# Engineering a minibinder against a DUF3558 domain-containing protein

The target is a DUF3558 domain-containing protein from Actinomycetospora, possibly a single domain of it, and the binder is a helical protein of 94 residues.

Target sequence: MAATAMLAVLFIAGCTADAPPPTPTRAPTPDRFGAPVPTRSLDGTALSDRPCNLLAESELQSFGLQARGRLQQLPLGAPACVWEGPGFSREVSAAVIVDRDYLVDTYRTRSTYQVFDAITVGGLPAVAQQTTVEALTCTVTVGIAVGQAVDVTSTEFGTAPAPPCDTARRVAETVVADLPPLQK

Starting binder: NEEAEELIKIFQDLMRKLKKMAKDPKFEGSKDFVALKRFYRDLEQLFVAALILGEEDLSDFFEYLDIVAYYIEELKKGNSMDSFFEFLKKFYSR

Binder helix 1 lies against a target loop containing Thr132, Glu134 and Ala135. Helix 2 runs from target Phe88 and Phe157, across strands bearing Glu84, Glu91 and several threonines, to a patch around target Pro75, Leu76 and Thr112.

All structures and effects described here are computed predictions, untested by experiment. Each round makes substitutions in the best design so far, the incumbent, and is judged against it.

## Round 1: E44K/F47I

Both substitutions fall in binder helix 2, where Glu44 hydrogen-bonds to target Thr131 and Phe47 has no persistent target contact. The variant sharply reduces predicted binding and is discarded.

It cannot be placed reliably on the target, so there are no new contacts to interpret. The charge reversal may be responsible, but so may the loss of the aromatic ring.

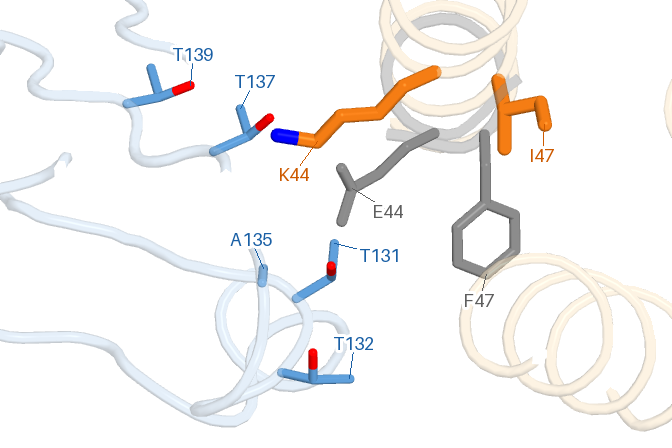
E44K/F47I near target Thr131 and Thr137, with old side chains gray, new ones orange and target residues blue. These views use one predicted model apiece and draw its polar contacts as dashes; the discussion ignores those that don't recur across predictions.

## Round 2: V34K/E44R

Binder Val34, which rests against target Phe88, becomes lysine, while Glu44, the partner of target Thr131, becomes arginine. After V34K/E44R, predicted affinity is lower, and the incumbent stays.

Lys34 forms a salt bridge with target Glu84, while Arg44 meets target Thr137 without the former hydrogen bond. Contacts with target Leu76 and Thr112 are also lost, suggesting a shifted fit that neither substitution can be blamed for alone.

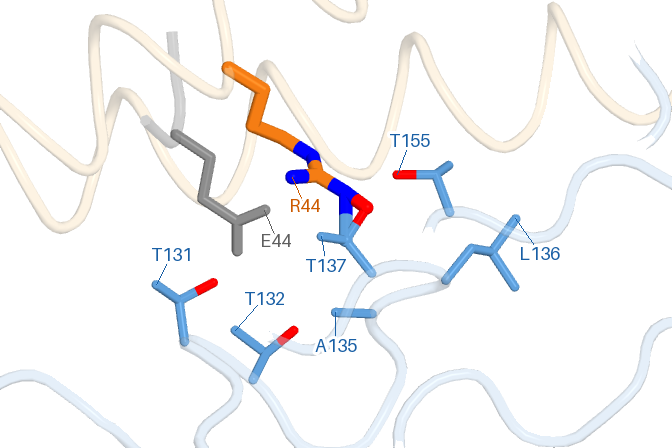
E44R beside target Thr131 and Thr137.

## Round 3: R38K/Q45R

In binder helix 2, Arg38 forms salt bridges with target Glu84 and Glu91 and touches Phe88, while Gln45 only grazes target Pro75 and Thr153. If R38K/Q45R is introduced, the predicted verdict is essentially no change, so the pair is dropped.

Lys38 loses the salt bridges, whereas Arg45 hydrogen-bonds to target Gln72 and leans on Pro75. These changes may cancel, or both may matter little.

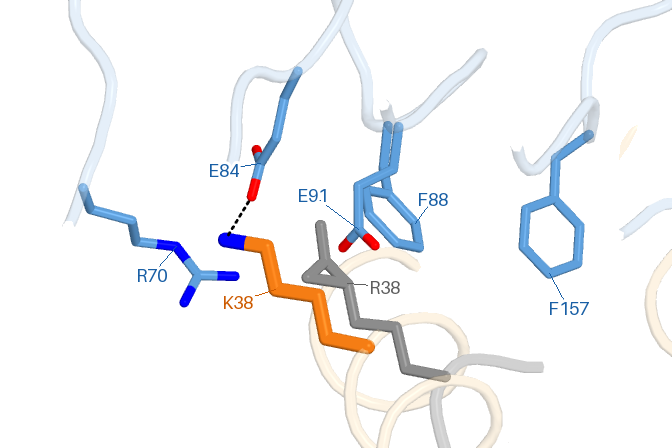
R38K among target Arg70, Glu84, Phe88 and Glu91.

## Round 4: M15F

Met15, in binder helix 1, lies against target Glu134 and Ala135. Phenylalanine here does essentially nothing to modelled binding, and methionine stays.

The ring keeps both contacts and reaches target Thr132, although binder Lys19 loses a hydrogen bond to the target backbone. Extra hydrophobic bulk apparently offers no net benefit on this loop.

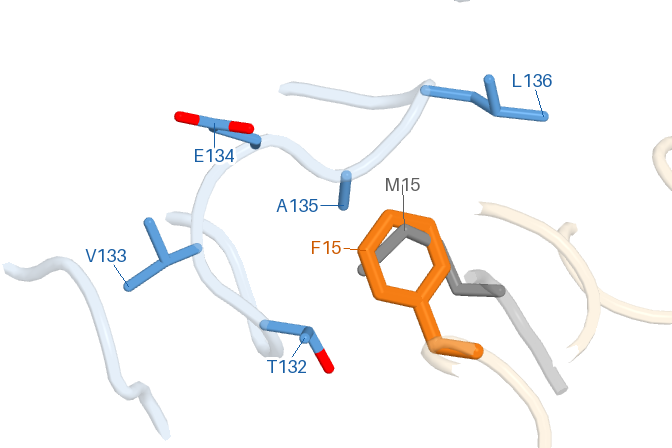
M15F against target Thr132, Glu134 and Ala135.

## Round 5: R38G

Glycine removes the binder side chain that bridges target Glu84 and Glu91. After R38G, computed affinity is about the same, and the incumbent is retained.

Gly38 makes no lasting target contact, so those salt bridges appear dispensable. Arg38 also sits near target Arg70, and that repulsion may offset the attraction. A charge is best judged against all its neighbors.

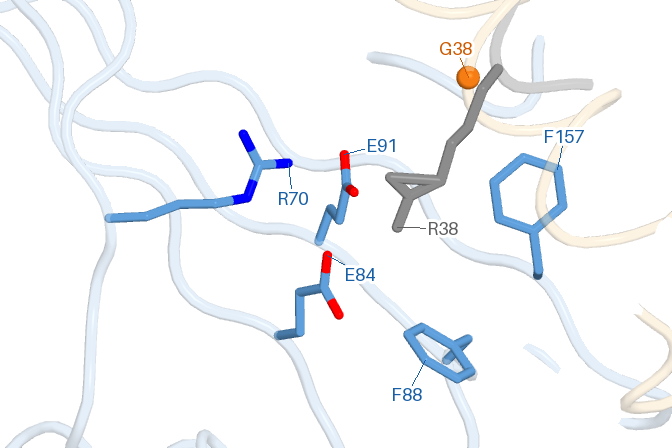
R38G near target Arg70, Glu84 and Glu91.

## Round 6: M15D

Binder Met15, still against target Glu134 and Ala135, becomes a short, acidic aspartate. The predicted verdict is a large improvement, and the M15D variant becomes the incumbent.

Asp15 retains only the contact with target Ala135, so the contacts do not explain the gain. Possibly a small polar group suits the loop's backbone and hydroxyl groups better than methionine or phenylalanine does.

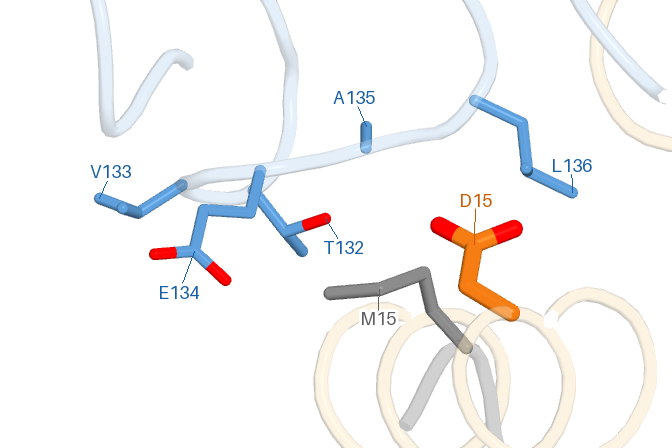
M15D beside the target segment from Thr132 to Leu136.

## Round 7: R41H

In the new incumbent, Arg41 of helix 2 forms a salt bridge with target Glu91 and hydrogen-bonds to target Ser93 and Thr155. R41H greatly reduces predicted binding and is rejected.

His41 still hydrogen-bonds to target Glu91, Thr137 and Thr155. Histidine is shorter and mostly neutral, however, so these bonds probably cannot replace arginine's reach and charge.

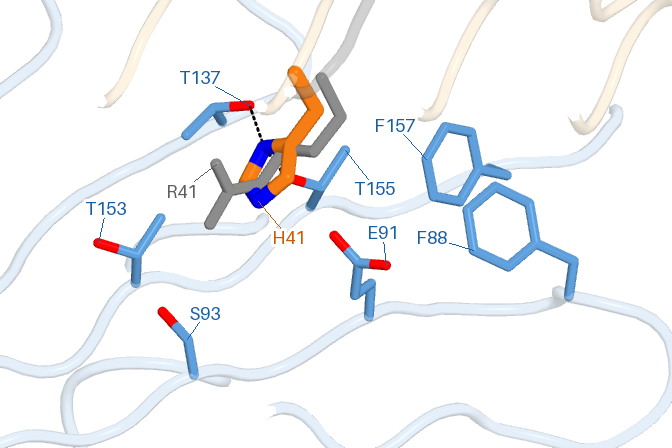
R41H facing target Glu91, Ser93, Thr137 and Thr155.

## Round 8: E44L

Binder Glu44, which now hydrogen-bonds to target Thr137, becomes leucine. After E44L, expected affinity is lower, so glutamate remains.

Leu44 touches target Thr131 and Thr137 but cannot bond to their hydroxyls, and binder Arg41 loses its hydrogen bond to target Thr155. This isolated substitution suggests that the threonines need a polar partner as well as packing.

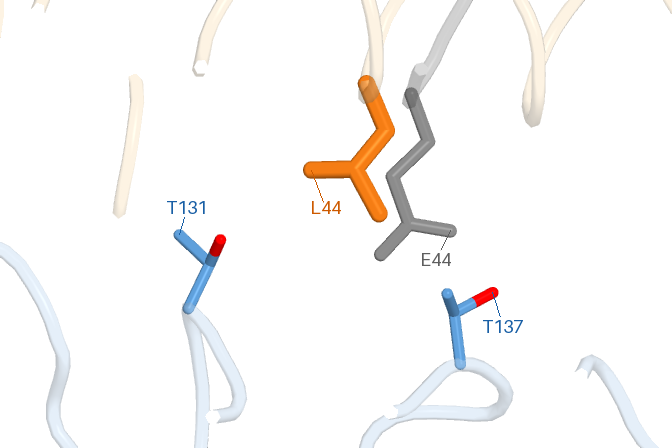
E44L beside target Thr131 and Thr137.

## Round 9: Q12F/L53P

Binder Gln12 in helix 1 touches target Thr132, and Leu53 in helix 2 touches target Leu76. With Q12F/L53P, the computed verdict is no appreciable change, and neither is kept.

Both new residues keep the same partners. Additions elsewhere, including a salt bridge from binder Asp42 to target Arg70, bring no evident advantage.

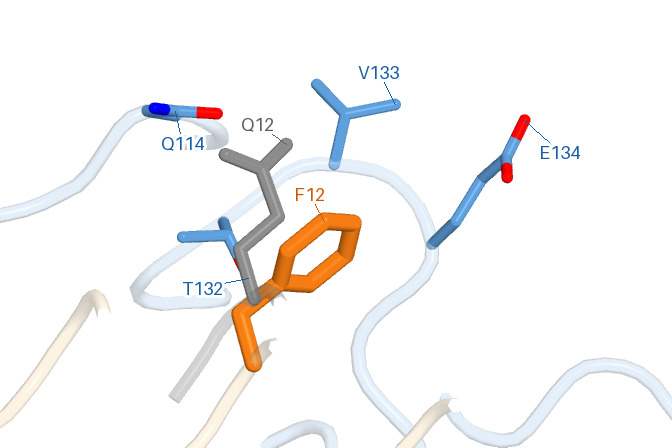
Q12F near target Gln114 and Thr132.

## Round 10: D15E

Binder Asp15, in contact with target Ala135, grows by one methylene group while keeping its charge. D15E reduces modelled binding, and aspartate stays.

Glu15 actually makes more contacts, adding packing against target Leu136 and a hydrogen bond to its backbone. These do not account for the loss, but the comparison implies that length matters and negative charge alone is insufficient.

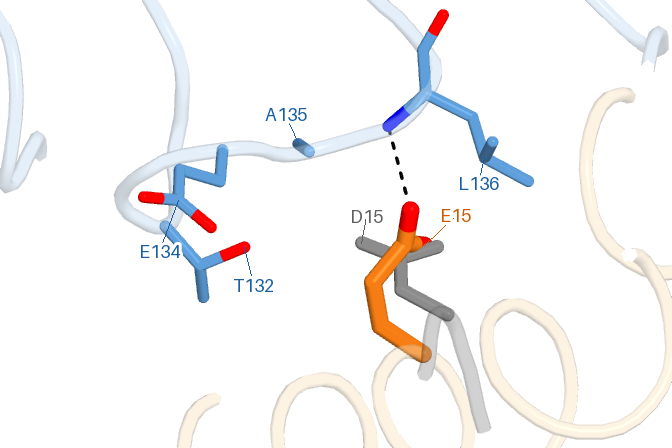
D15E next to target Ala135 and Leu136.

## Round 11: R38E/R41E

This pair reverses two binder charges: Arg38, paired with target Glu84, and Arg41, paired with target Glu91. After R38E/R41E, predicted affinity is far lower, and the incumbent stands.

Glu38 sits near the like charge of target Glu91, and Glu41 merely brushes target Thr137. Given the results of R38G and R41H, losing Arg41 is plausibly the larger cost, though repulsion may add to it.

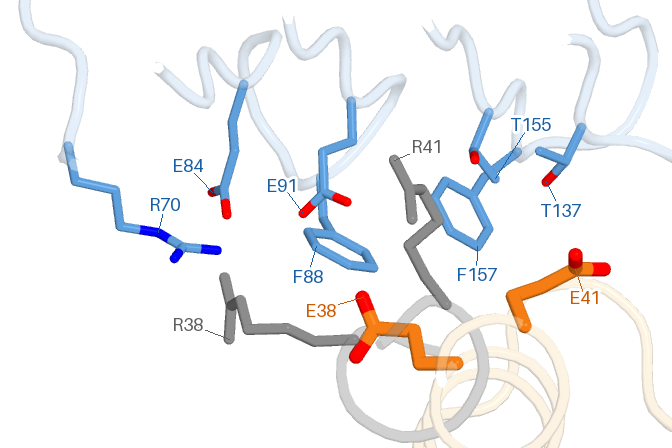
R38E/R41E facing target Glu84, Glu91 and Thr155.

## Round 12: A49E

Ala49, in binder helix 2, sits against target Pro75. If A49E is introduced, the modelled verdict is little or no change, so alanine is retained.

Glu49 spreads across target Leu74, Pro75 and Leu76. There seems to be room for it, but placing a charge beside nonpolar residues may cancel the benefit of added packing.

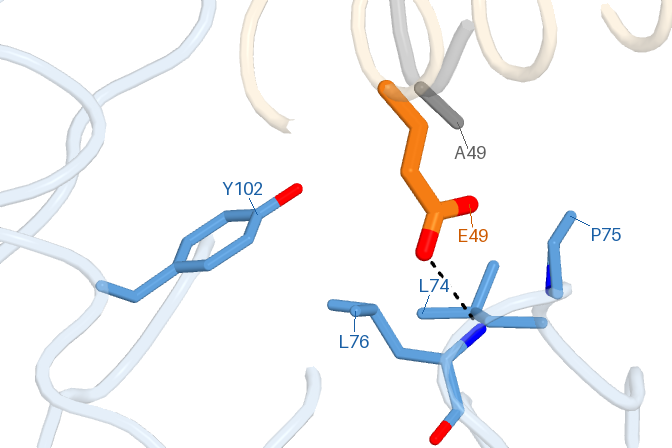
A49E along target Leu74, Pro75 and Leu76.

## Round 13: D15K/E44W

Binder Asp15, touching target Ala135, becomes lysine, and Glu44, hydrogen-bonded to target Thr137, becomes tryptophan. The variant severely reduces predicted binding and is set aside.

No dependable bound arrangement emerges. The loss fits the apparent preferences for a short residue at 15 and a carboxylate at 44, but the two effects cannot be separated.

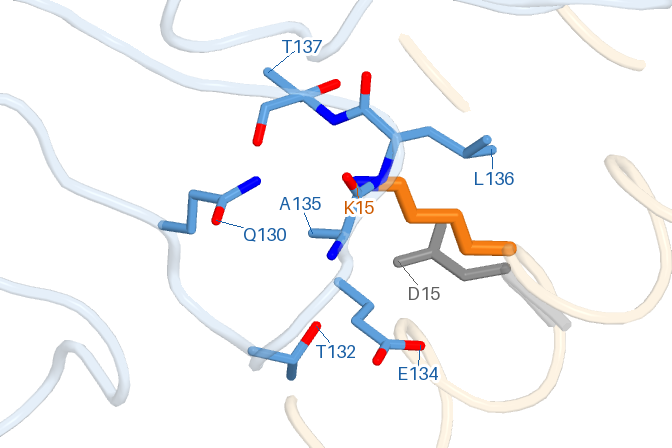
D15K, laid onto the earlier design's pose, near target Glu134, Ala135 and Leu136.

## Round 14: A22R/R38K

Ala22 in binder helix 1 scarcely reaches target Phe157, Gly158 and Thr159, while Arg38 pairs with target Glu84 and touches Phe88. After A22R/R38K, computed affinity is higher, and both join M15D in the incumbent.

Arg22 hydrogen-bonds to the backbone of target Glu156 and lies along Phe157, Gly158 and Pro161. Lys38 bridges target Glu84 and Glu91 and touches Phe157, while binder Glu44 loses its bond to target Thr137. The longer reach at 22 is an appealing explanation, but neither substitution is tested alone.

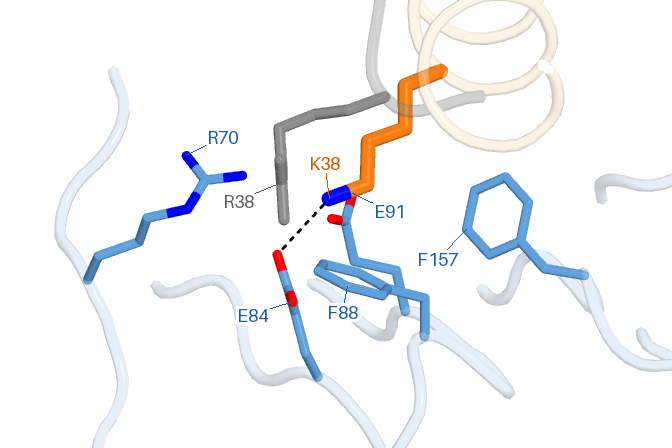
R38K with target Glu84, Glu91 and Phe157.

## Round 15: L46I/L51I

Two leucines in binder helix 2 become isoleucine: Leu46, against target Pro75, and Leu51, against target Thr112. The predicted verdict is improvement, and both are carried forward.

Ile46 keeps its partner, Ile51 adds target Thr109, and binder Phe47 now meets target Thr112. Branching closer to the backbone may fit this surface more snugly, though either substitution could supply the gain.

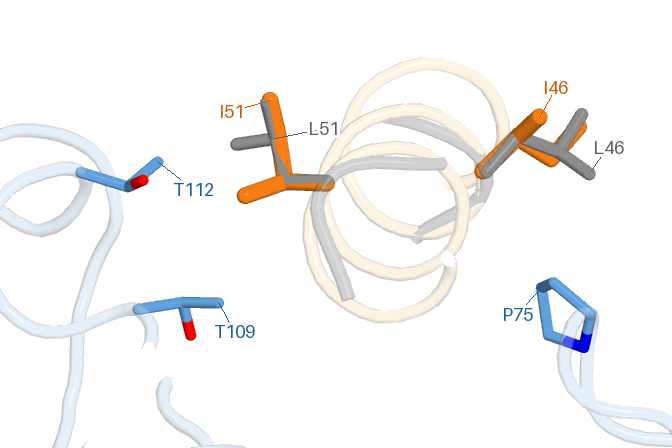
L46I/L51I against target Pro75, Thr109 and Thr112.

## Round 16: F85Y

Phe85, in binder helix 4, has no consistent target contact. F85Y does essentially nothing to expected binding and is not adopted.

Tyr85 also makes no such contact, which probably explains why its hydroxyl has so little effect.

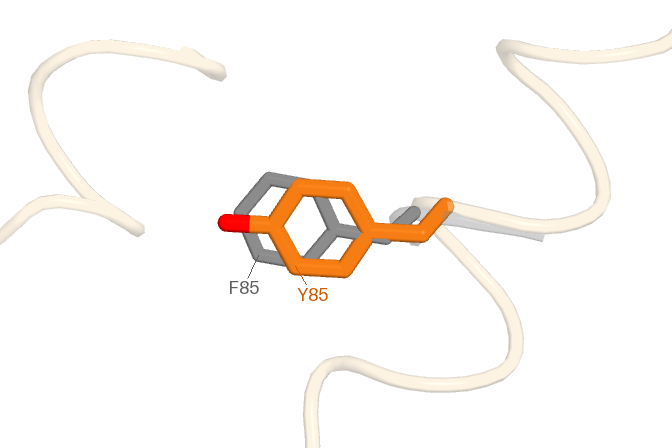
F85Y, with no target residue close enough to be drawn.

## The resulting design

The best design is M15D/A22R/R38K/L46I/L51I, from round 15. Its interface is modelled with confidence, and it is predicted to bind far better than the starting binder.

Final binder: NEEAEELIKIFQDLDRKLKKMRKDPKFEGSKDFVALKKFYRDLEQIFVAAIILGEEDLSDFFEYLDIVAYYIEELKKGNSMDSFFEFLKKFYSR

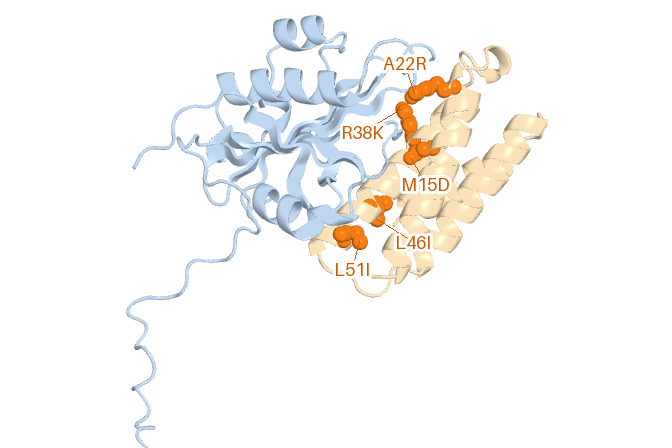
The whole final complex, with the target pale blue, the binder pale orange and side chains that differ from the start as orange spheres.

## What this target wants from a binder

The predictions favor a polar center built on three binder positions. Position 15 does best with a short aspartate, which in the final complex hydrogen-bonds to target Thr132. Position 41 favors arginine, reaching target Glu91 and Thr155, and position 44 favors glutamate, bonding to target Thr131 or Thr137.

Around this center, they favor binder Arg22 with Lys38 near target Phe157, and Ile46 with Ile51 against target Pro75, Thr109 and Thr112, each supported only as a pair. Binder Val48, Ile52 and Leu53 supply further nonpolar contact, while positions 12, 38, 49 and 53 tolerate some variation.

The predictions argue against lengthening Asp15, replacing Arg41 with a shorter neutral or acidic residue, and putting hydrophobic or, on evidence from paired substitutions, basic residues at 44. Added contacts alone are a poor guide, since side-chain length, charge and shape appear to matter more.